A surface that mixes exposed aromatic rings with acidic and basic side chains poses a chemical problem: a binder must cover the nonpolar patches while finding partners for the polar groups it takes out of water. The site considered here lies on a YCII-related domain-containing protein from Pseudomonadota, and the binder is a nanobody.

Target sequence: MPWMVETYDKFDCAELRNRIRPAHLDYLEAHKGILLACGAKIDDEGKTASGGLYLLDLETREDAQSFIEQDPFYQEGLFARVFVTRWRKAYLNGFNTLNED

Starting nanobody sequence: QVQLAESGGGLVQAGGSLRLSCAASGRPLSNFDMGWFRQAPGKERDFVAGIRSADGSLYYADSVKGRFTITRDNYKNTLYLQMDSLKPEDTAVYYCKGLRQDIETGDIYTVWGQGTLVTVSS

Predicted structure:
């Protein structure tokens, strides 16, 4: 049962983000089996991030909350806001997933 | 290259209002994370309010929430800070800041204005 996590970075934390990003990427790779998708929300020029979007294949809200809390970005205080929302798959990678349980 | 110029500072009585402007030249403000910072005498420069370039989301320091409003006018290429219910503690030089980051390379570009003085008398 998927969960969507949307994050918003604290303002003026570009240097912090740079420092933590390698550990964040290692964390994502270690958990890729539950990542339906994830990425940074970026400006129209494709450069500056404001936060992230994660689509997690996890059972409960508590599991999704625990996942984001273990992200190095969270641990080091990058996020100003974090939202966890139950998400229903309809299409994933161009495939209709509405008949999946 | 972008250059920033603040204006609108001055002397105001406690409880009063001021609007600060930050005019940008050279590049659109919409390409930058834009913010206001302030520095009181003997203190470090503190964050006041900001707008993210990516999604327009707004950020406020706890000390100014509900009293200050940041806005951006893309047509005039100008950032504003509306300051209401001013207190003596708001006395500071106010600075406009623009920031861009390339999240792939880590490159950071920062520009500051020269500052505008706000004095709030009791």
């Amino acid at each position: 049962m998927p969960w969507m996590v949307e994050t918003y970075d604290k303002f003026d934390c570009a240097e912090l983000r740079n420092r933590i990003r390698p550990a964040h990427l290692d964390y994502l790779e270690a958990h890729k089996g539950i990542l339906l998708a994830c990425g940074a929300k970026i400006d129209d020029e494709g450069k500056t991030a404001s936060g992230g979007l994660y689509l997690l294949d996890l059972e409960t809200r508590e599991d999704a909350q625990s996942f984001i809390e273990q992200d190095p970005f969270y641990q080091e205080g990058l996020f100003a806001r974090v939202f966890v929302t139950r998400w229903r798959k309809a299409y994933l990678n161009g495939f209709n997933t509405l008949n999946e349980d | 290259q972008v250059q920033l110029a603040e204006s609108g500072g001055g002397l105001v009585q406690a409880g009063g209002s001021l609007r600060l402007s930050c005019a940008a030249s050279g590049r659109p403000l919409s390409n930058f994370d834009m913010g206001w910072f302030r520095q009181a005498p003997g203190k470090e420069r503190d964050f006041v309010a900001g707008i993210r370039s990516a999604d327009g989301s707004l950020y406020y320091a706890d000390s100014v929430k509900g009293r200050f409003t940041i806005t951006r006018d893309n047509y005039k290429n100008t950032l504003y800070l509306q300051m209401d219910s001013l207190k003596p503690e708001d006395t500071a030089v106010y600075y406009c800041k623009g920031l861009r980051q390339d999240i792939e390379t880590g490159d950071i570009y920062t520009v500051w204005g020269q500052g505008t003085l706000v004095t709030v008398s009791s």

All structures and binding changes here are computed predictions, not observations. Residues are numbered sequentially along each chain, without an antibody numbering scheme. Every substitution is in the binder, and each mutant is made from and compared with the parent sequence, the best design up to that point.

What is the likely effect of Arg52Glu with Tyr59His? Both original CDR2 residues lie against target Phe11, while Arg52 hydrogen-bonds to the target backbone at Ala49 and Tyr59 does so at Asp9.

A large loss in binding is likely, and the mutant cannot be placed reliably on the target. Reversing a charge and shrinking a ring may disrupt the cradle around target Phe11, though their effects cannot be separated.

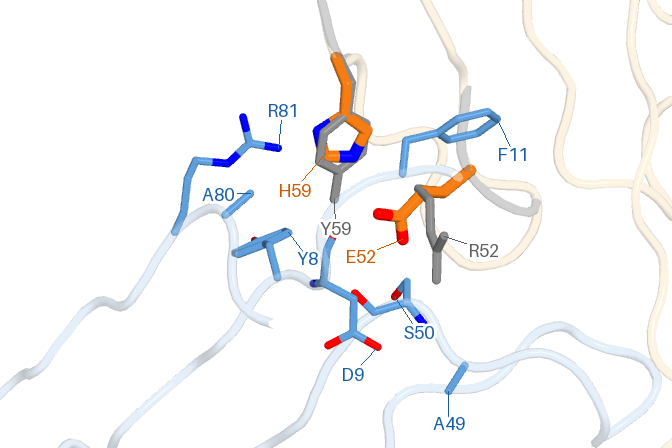
Arg52Glu and Tyr59His are overlaid on the parent's pose, with old side chains gray, new ones orange, and target residues including Asp9, Phe11 and Ala49 blue. Dashes in these pictures mark polar contacts in a single prediction; the text goes by what most predictions agree on, which may be fewer bonds.

How does Asn31Ser look for binding? In CDR1, Asn31 rests against Glu45, in a target loop, and hydrogen-bonds to it.

Unremarkable: predicted binding is about the same, and the parent sequence stays. Serine gives up the packing but keeps the hydrogen bond, suggesting that the extra bulk of asparagine adds little.

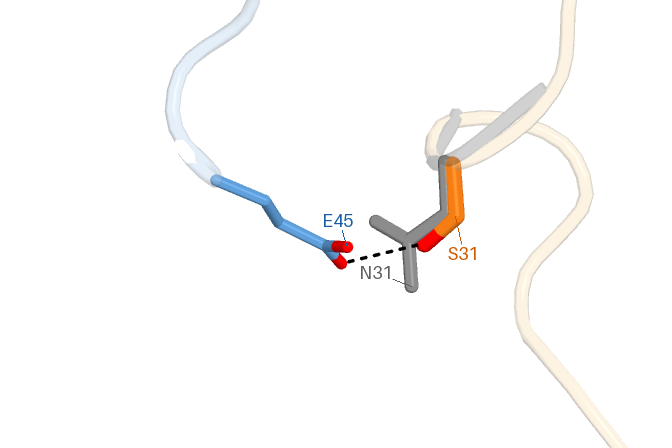
Asn31Ser is shown beside target Glu45.

Is Ala54Ser with Asp55Leu expected to enhance or reduce affinity? In CDR2, Ala54 touches target Ile42 and Asp43, while Asp55 forms a salt bridge with target Lys41 and a hydrogen bond with target Ser50.

The pair is expected to reduce it. Ser54 bonds to target Ser50 but leaves Ile42, and Leu55 only grazes target Tyr8. Leucine offers the lysine no polar partner, which may contribute to the loss.

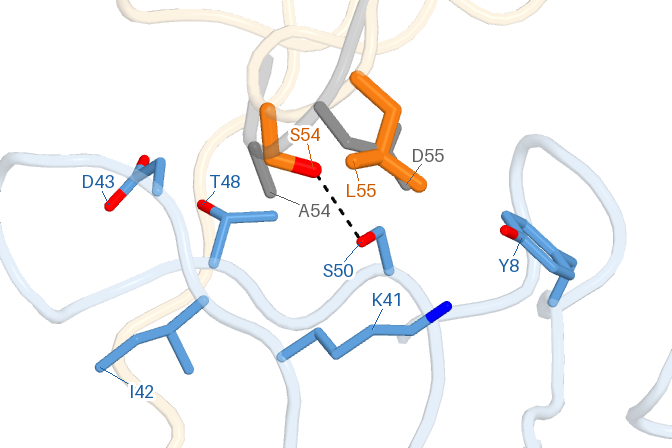
Ala54Ser and Asp55Leu appear with target Tyr8, Lys41, Ile42, Asp43 and Ser50.

Would Lys97Tyr with Ile103Trp be a step backward? In CDR3, Lys97 pairs with the charge of target Asp12, and Ile103 nestles among target Ile42, Lys47, Thr48 and Ala49.

Yes, modelled binding worsens. Tyr97 touches target Phe11 and replaces the salt bridge with a hydrogen bond. Trp103 reaches target Arg21 but loses Thr48 and Ala49. The missing charge pair, a poorly fitting indole, or both could be responsible.

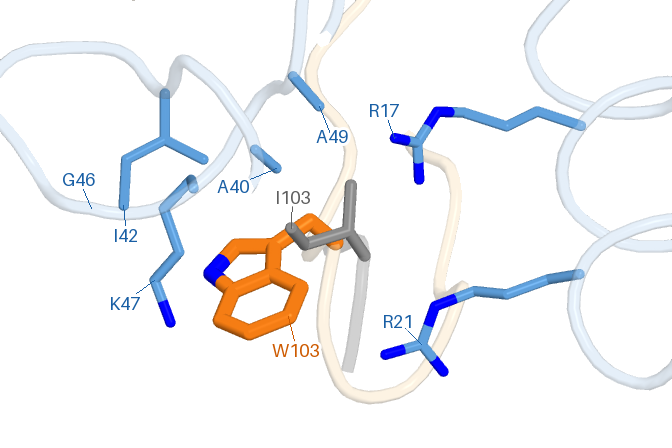
Ile103Trp is shown among target Arg21, Ile42, Lys47 and Ala49.

Would Ile103Leu with Gly106Tyr likely compromise the binder's hold? Besides its packing, Ile103 bonds backbone to backbone with target Lys47, and the backbone of Gly106 bonds to Asn18 on a target helix.

Yes, the hold probably weakens. Both bonds survive and Tyr106 gains contact with target Arg21, but Leu103 loses target Ile42 and Thr48. Binder Gln101 also sheds contacts, so the pair may shift how CDR3 sits.

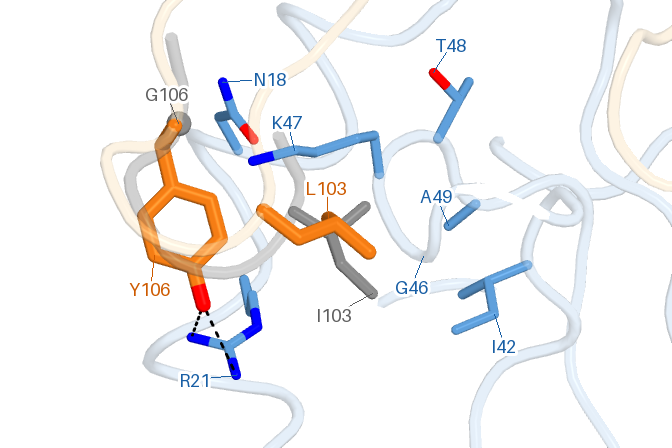
Ile103Leu and Gly106Tyr appear with target Asn18, Arg21, Ile42 and Lys47.

What is the likely effect of Arg52Gln with Gln101Val? Arg52 lies against target Phe11 and Ser50, while Gln101 in CDR3 hydrogen-bonds to target Ala14, Asn18 and Thr48.

Predicted binding falls sharply, and no dependable bound structure emerges. Valine has no side-chain amide for hydrogen bonding, and glutamine lacks the reach and charge of arginine, so either change could plausibly hurt.

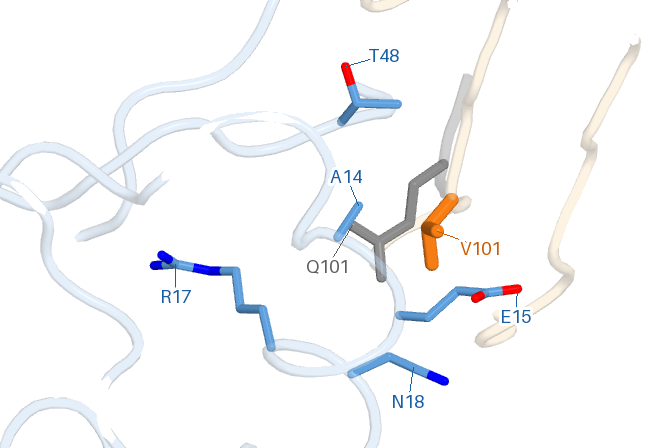
Gln101Val is shown with target Ala14, Asn18 and Thr48.

How does Arg52Gly with Gln101Asn look for binding? It removes the arginine beside target Phe11 and shortens the glutamine that reaches target Ala14 and Asn18.

Poor: computed binding deteriorates. Gly52 makes no lasting contact. Asn101 keeps the backbone bonds to target Thr48 but loses the hydrogen bonds to Ala14 and Asn18, perhaps because its amide falls short. Either substitution may carry the cost.

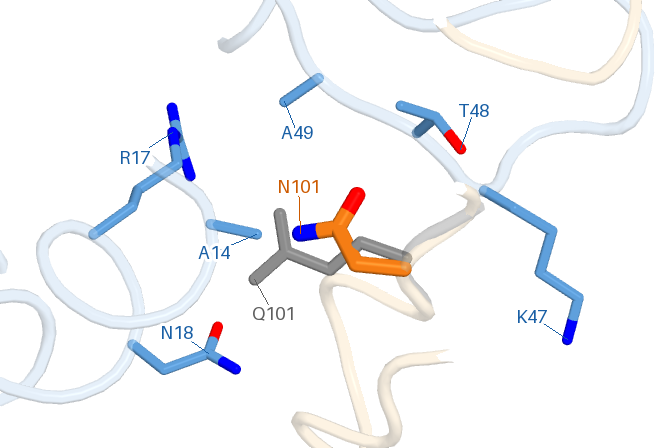
Gln101Asn appears with target Ala14, Asn18 and Thr48.

Is Asp55Gln expected to be affinity-enhancing or affinity-reducing? Asp55 makes a salt bridge to Lys41 and a hydrogen bond to Ser50, both on target strands.

It is expected to be enhancing, and this mutant becomes the parent sequence. Gln55 hydrogen-bonds to both partners and lies along the lysine, while binder Ser53 gains a bond to target Asp43. A longer, neutral amide may reach these partners more comfortably and cost less to remove from water than a carboxylate.

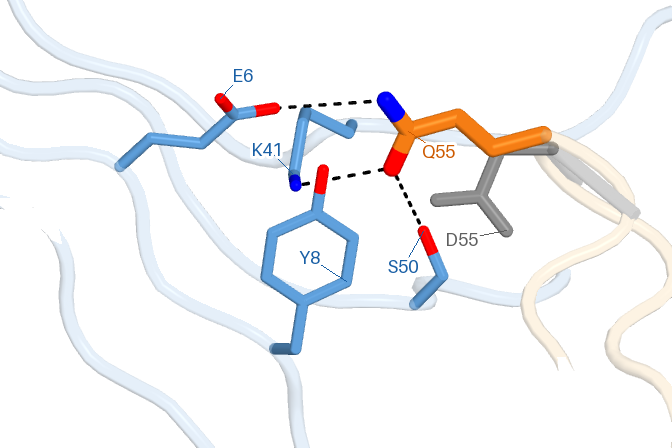
Asp55Gln is shown with target Glu6, Tyr8, Lys41 and Ser50.

Would Tyr59Leu with Gly106Thr set the binder back? Tyr59 bonds to the backbone of target Asp9 and touches target Phe11, Ala80 and Arg81, while Gly106 bonds to target Asn18.

Yes, predicted binding is far worse. Leu59 touches target Lys10 and Phe11 but cannot replace tyrosine's hydrogen bond. Thr106 adds contact with target Asn18, while binder Gln101 loses its bonds to that residue and to target Ala14. Both the missing hydroxyl and crowding by the helix may matter.

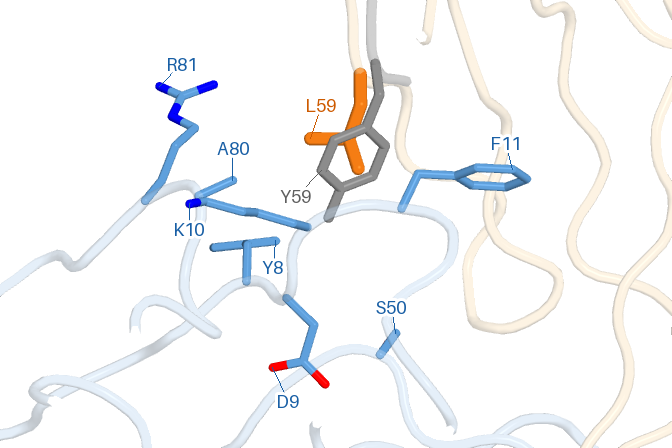
Tyr59Leu appears with target Asp9, Lys10, Phe11, Ala80 and Arg81.

Would Gln101Val with Gly106Val likely loosen the hold on the target? Both original residues hydrogen-bond to target Asn18, and Gln101 also links target Ala14 and Thr48.

Yes, probably severely, and the mutant's position on the target is uncertain. Branched, nonpolar side chains presumably suit this polar stretch badly, although neither is tested alone.

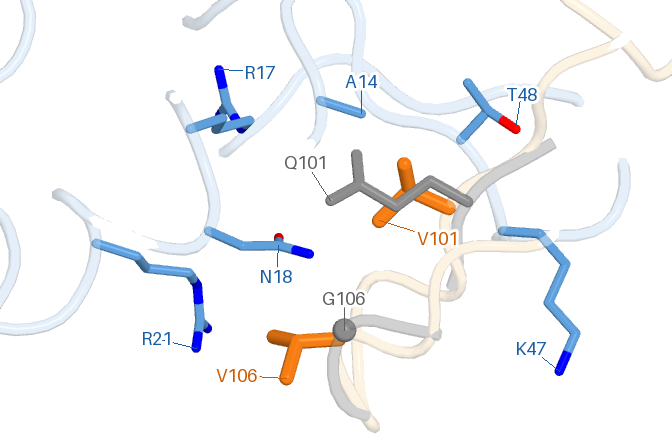
Gln101Val and Gly106Val are shown with target Ala14, Asn18, Arg21 and Thr48.

What is Gly50His likely to do? In CDR2, Gly50 makes only glancing contact with target Phe11.

A large loss in binding is predicted, with no trustworthy bound arrangement. The likely reason is space: an imidazole here could collide with the target's ring or with the binder side chains around it. A residue can matter by leaving room.

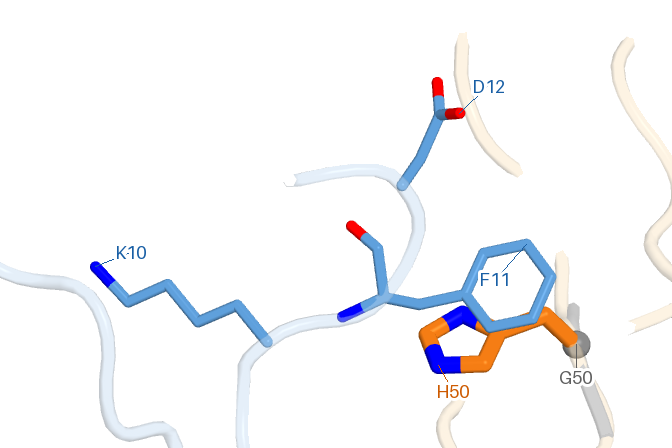
Gly50His is overlaid on the parent's pose beside target Lys10, Phe11 and Asp12.

How does Asn31Ser look now that the parent sequence carries Gln55? Asn31 still touches and hydrogen-bonds to target Glu45.

Again unremarkable, with modelled binding essentially unchanged, so the substitution is not kept. Serine preserves the hydrogen bond and seems an adequate stand-in on either background.

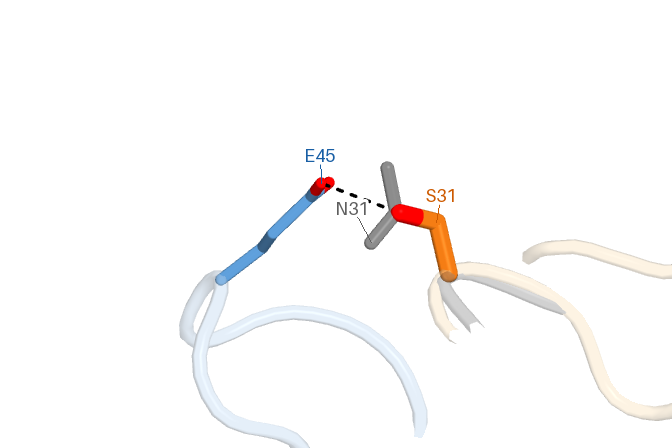
Asn31Ser appears next to target Glu45.

Is Ile51Val with Ser57Trp expected to raise or lower affinity? In CDR2, Ile51 just brushes target Phe11, and Ser57 rests on target Tyr8.

It is expected to lower affinity greatly. Val51 still brushes the phenylalanine, and Trp57 touches target Tyr8 and Arg81. However, binder Asn31 and Ser53 lose their bonds to target Glu45 and Asp43, respectively. The bulky indole, the smaller valine, or both may displace the neighboring loops.

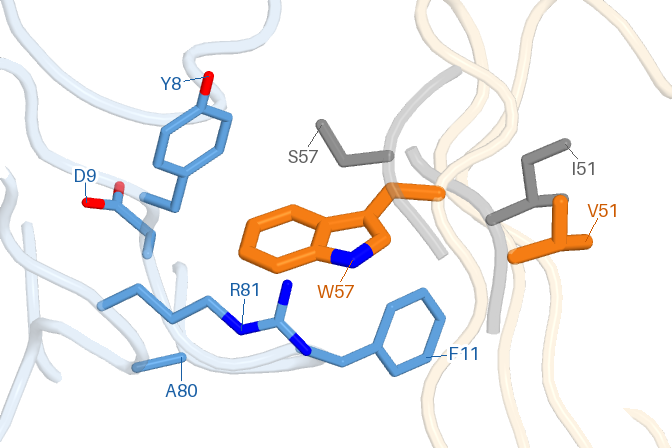
Ser57Trp and Ile51Val are shown with target Tyr8, Phe11 and Arg81.

Would Asn31Ser with Arg100Ser be a step backward? Asn31 hydrogen-bonds to target Glu45, while Arg100 in CDR3 forms a salt bridge with that glutamate and lies against target Lys47.

No, it is a predicted step forward, and both substitutions enter the parent sequence. Ser31 keeps its bond, Ser100 only skims target Lys47 and Thr48, and binder Ile103 trades target Thr48 and Ala49 for Arg17. Since Asn31Ser alone changes little, Arg100Ser probably drives the gain, perhaps by removing a bulky positive group from beside the lysine.

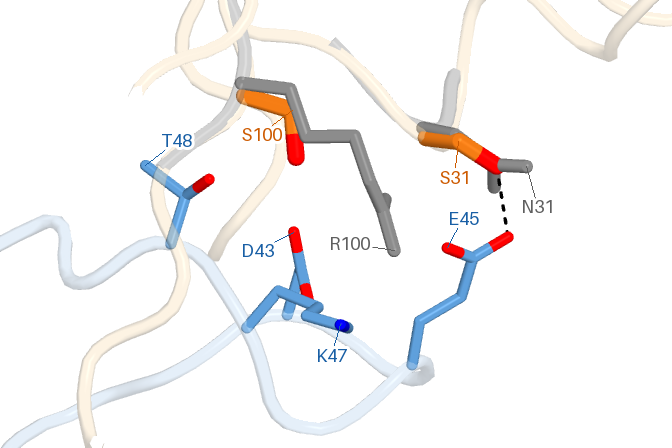
Asn31Ser and Arg100Ser appear with target Asp43, Glu45, Lys47 and Thr48.

Would Leu58Phe with Gly106Arg likely compromise the hold? Leu58 in CDR2 scarcely reaches target Arg81, and Gly106 bonds through its backbone to target Asn18.

Yes, the predicted hold is much weaker, and no binding geometry can be trusted. The new arginine may be crowded or repelled near target Arg21, but a cost from the phenylalanine cannot be excluded.

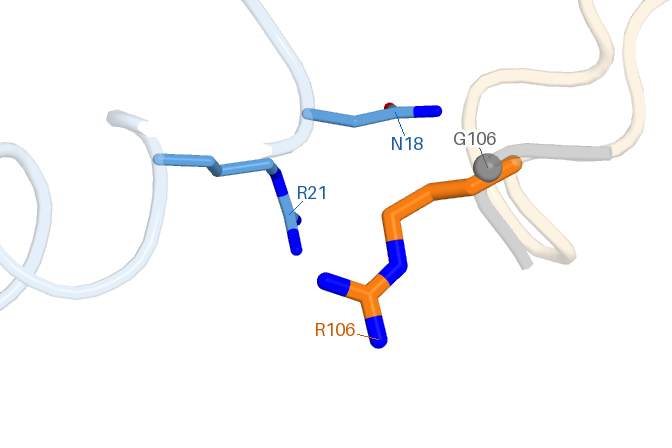
Gly106Arg is shown with target Asn18 and Arg21.

What is the likely effect of Ser57Asn with Gly106Asn? Ser57 touches target Tyr8, and Gly106 hydrogen-bonds to target Asn18.

Binding likely declines. Both contacts persist, Asn106 adds packing against target Asn18, and binder Ile103 exchanges contact with target Arg17 for a backbone bond to target Arg21. These contacts do not clearly explain the loss.

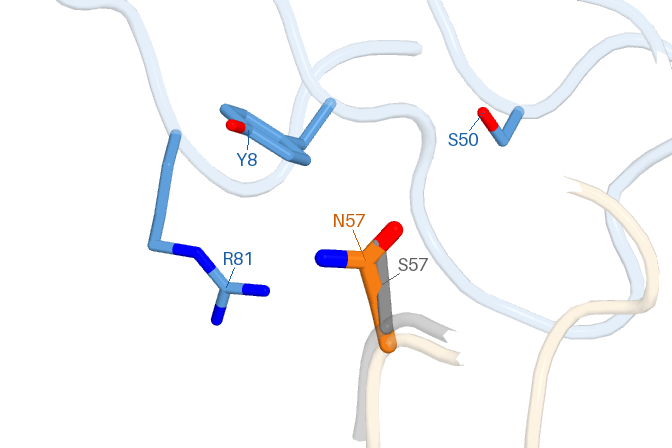
Ser57Asn appears with target Tyr8, Ser50 and Arg81.

How does Ser31Gln with Ser57Ile look for binding? Ser31 hydrogen-bonds to target Glu45, and Ser57 sits against target Tyr8.

Promising: computed binding improves, and both substitutions join the parent sequence. Gln31 rests on the glutamate without the hydrogen bond, and Ile57 lies against the tyrosine. Binder Arg52 moves a hydrogen bond from the backbone of target Ala49 to that of Lys10, and binder Ile103 gains one to target Arg21. Isoleucine may suit the aromatic ring better, but neither substitution can be credited alone.

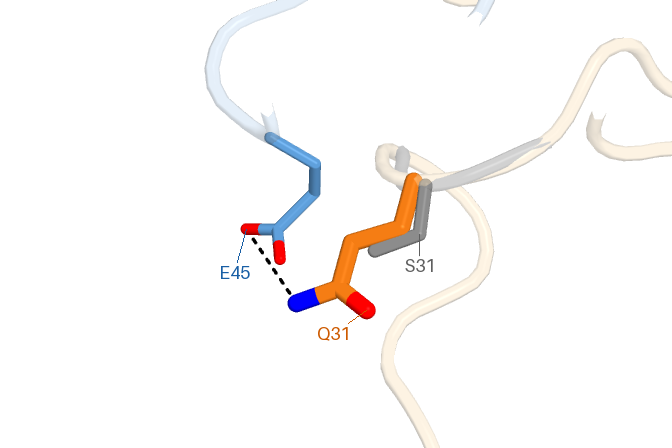
Ser31Gln is shown beside target Glu45.

Is Ile108Leu expected to enhance or reduce affinity? Ile108 in CDR3 covers Ala14 and Glu15 on the target helix.

It is expected to reduce affinity. Leu108 retains only the glutamate contact, and binder Ile103 loses touch with target Arg17. The two side chains are isomers, so the position of the branch appears to matter for the fit.

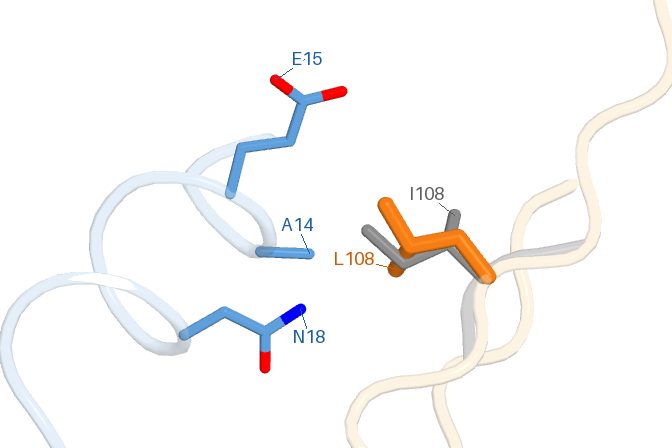
Ile108Leu appears with target Ala14, Glu15 and Asn18.

The best design carries Asn31Gln, Asp55Gln, Ser57Ile and Arg100Ser relative to the start. It is predicted to bind far better than the starting nanobody, with a confidently modelled interface.

Final sequence: QVQLAESGGGLVQAGGSLRLSCAASGRPLSQFDMGWFRQAPGKERDFVAGIRSAQGILYYADSVKGRFTITRDNYKNTLYLQMDSLKPEDTAVYYCKGLSQDIETGDIYTVWGQGTLVTVSS

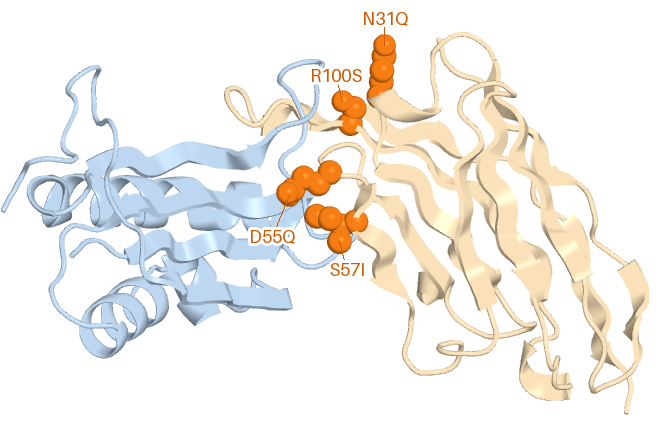
The final complex shows the target in pale blue and the binder in pale orange, with side chains that differ from the start as orange spheres.

The predictions favor a binder that surrounds target Phe11 with Asp33, Phe47, Arg52 and Tyr59, while Gly50 leaves room. The arginine and tyrosine combine packing with hydrogen bonds to the target backbone. Nearby, binder position 55 does better with a neutral amide than a carboxylate opposite target Lys41 and Ser50. Isoleucine at 57, against target Tyr8, is favored in combination with glutamine at 31.

In CDR3, the favored arrangement has Gln101 linking target Ala14, Asn18 and Thr48, isoleucines at 103 and 108 for close nonpolar packing, and a small serine at 100. Binder Lys97, Asp102 and Glu104 pair with target Asp12, Lys47 and Arg21, respectively, although the gains involving positions 55 and 100 suggest that some salt bridges are dispensable.

The predictions discourage filling the space at binder position 50 and moving the branch at 108. On the less direct evidence of paired substitutions, they also discourage replacing Arg52, Tyr59, Gln101 or Ile103, putting leucine at 55 or tryptophan at 57, and adding a side chain at Gly106, even when it makes new contacts.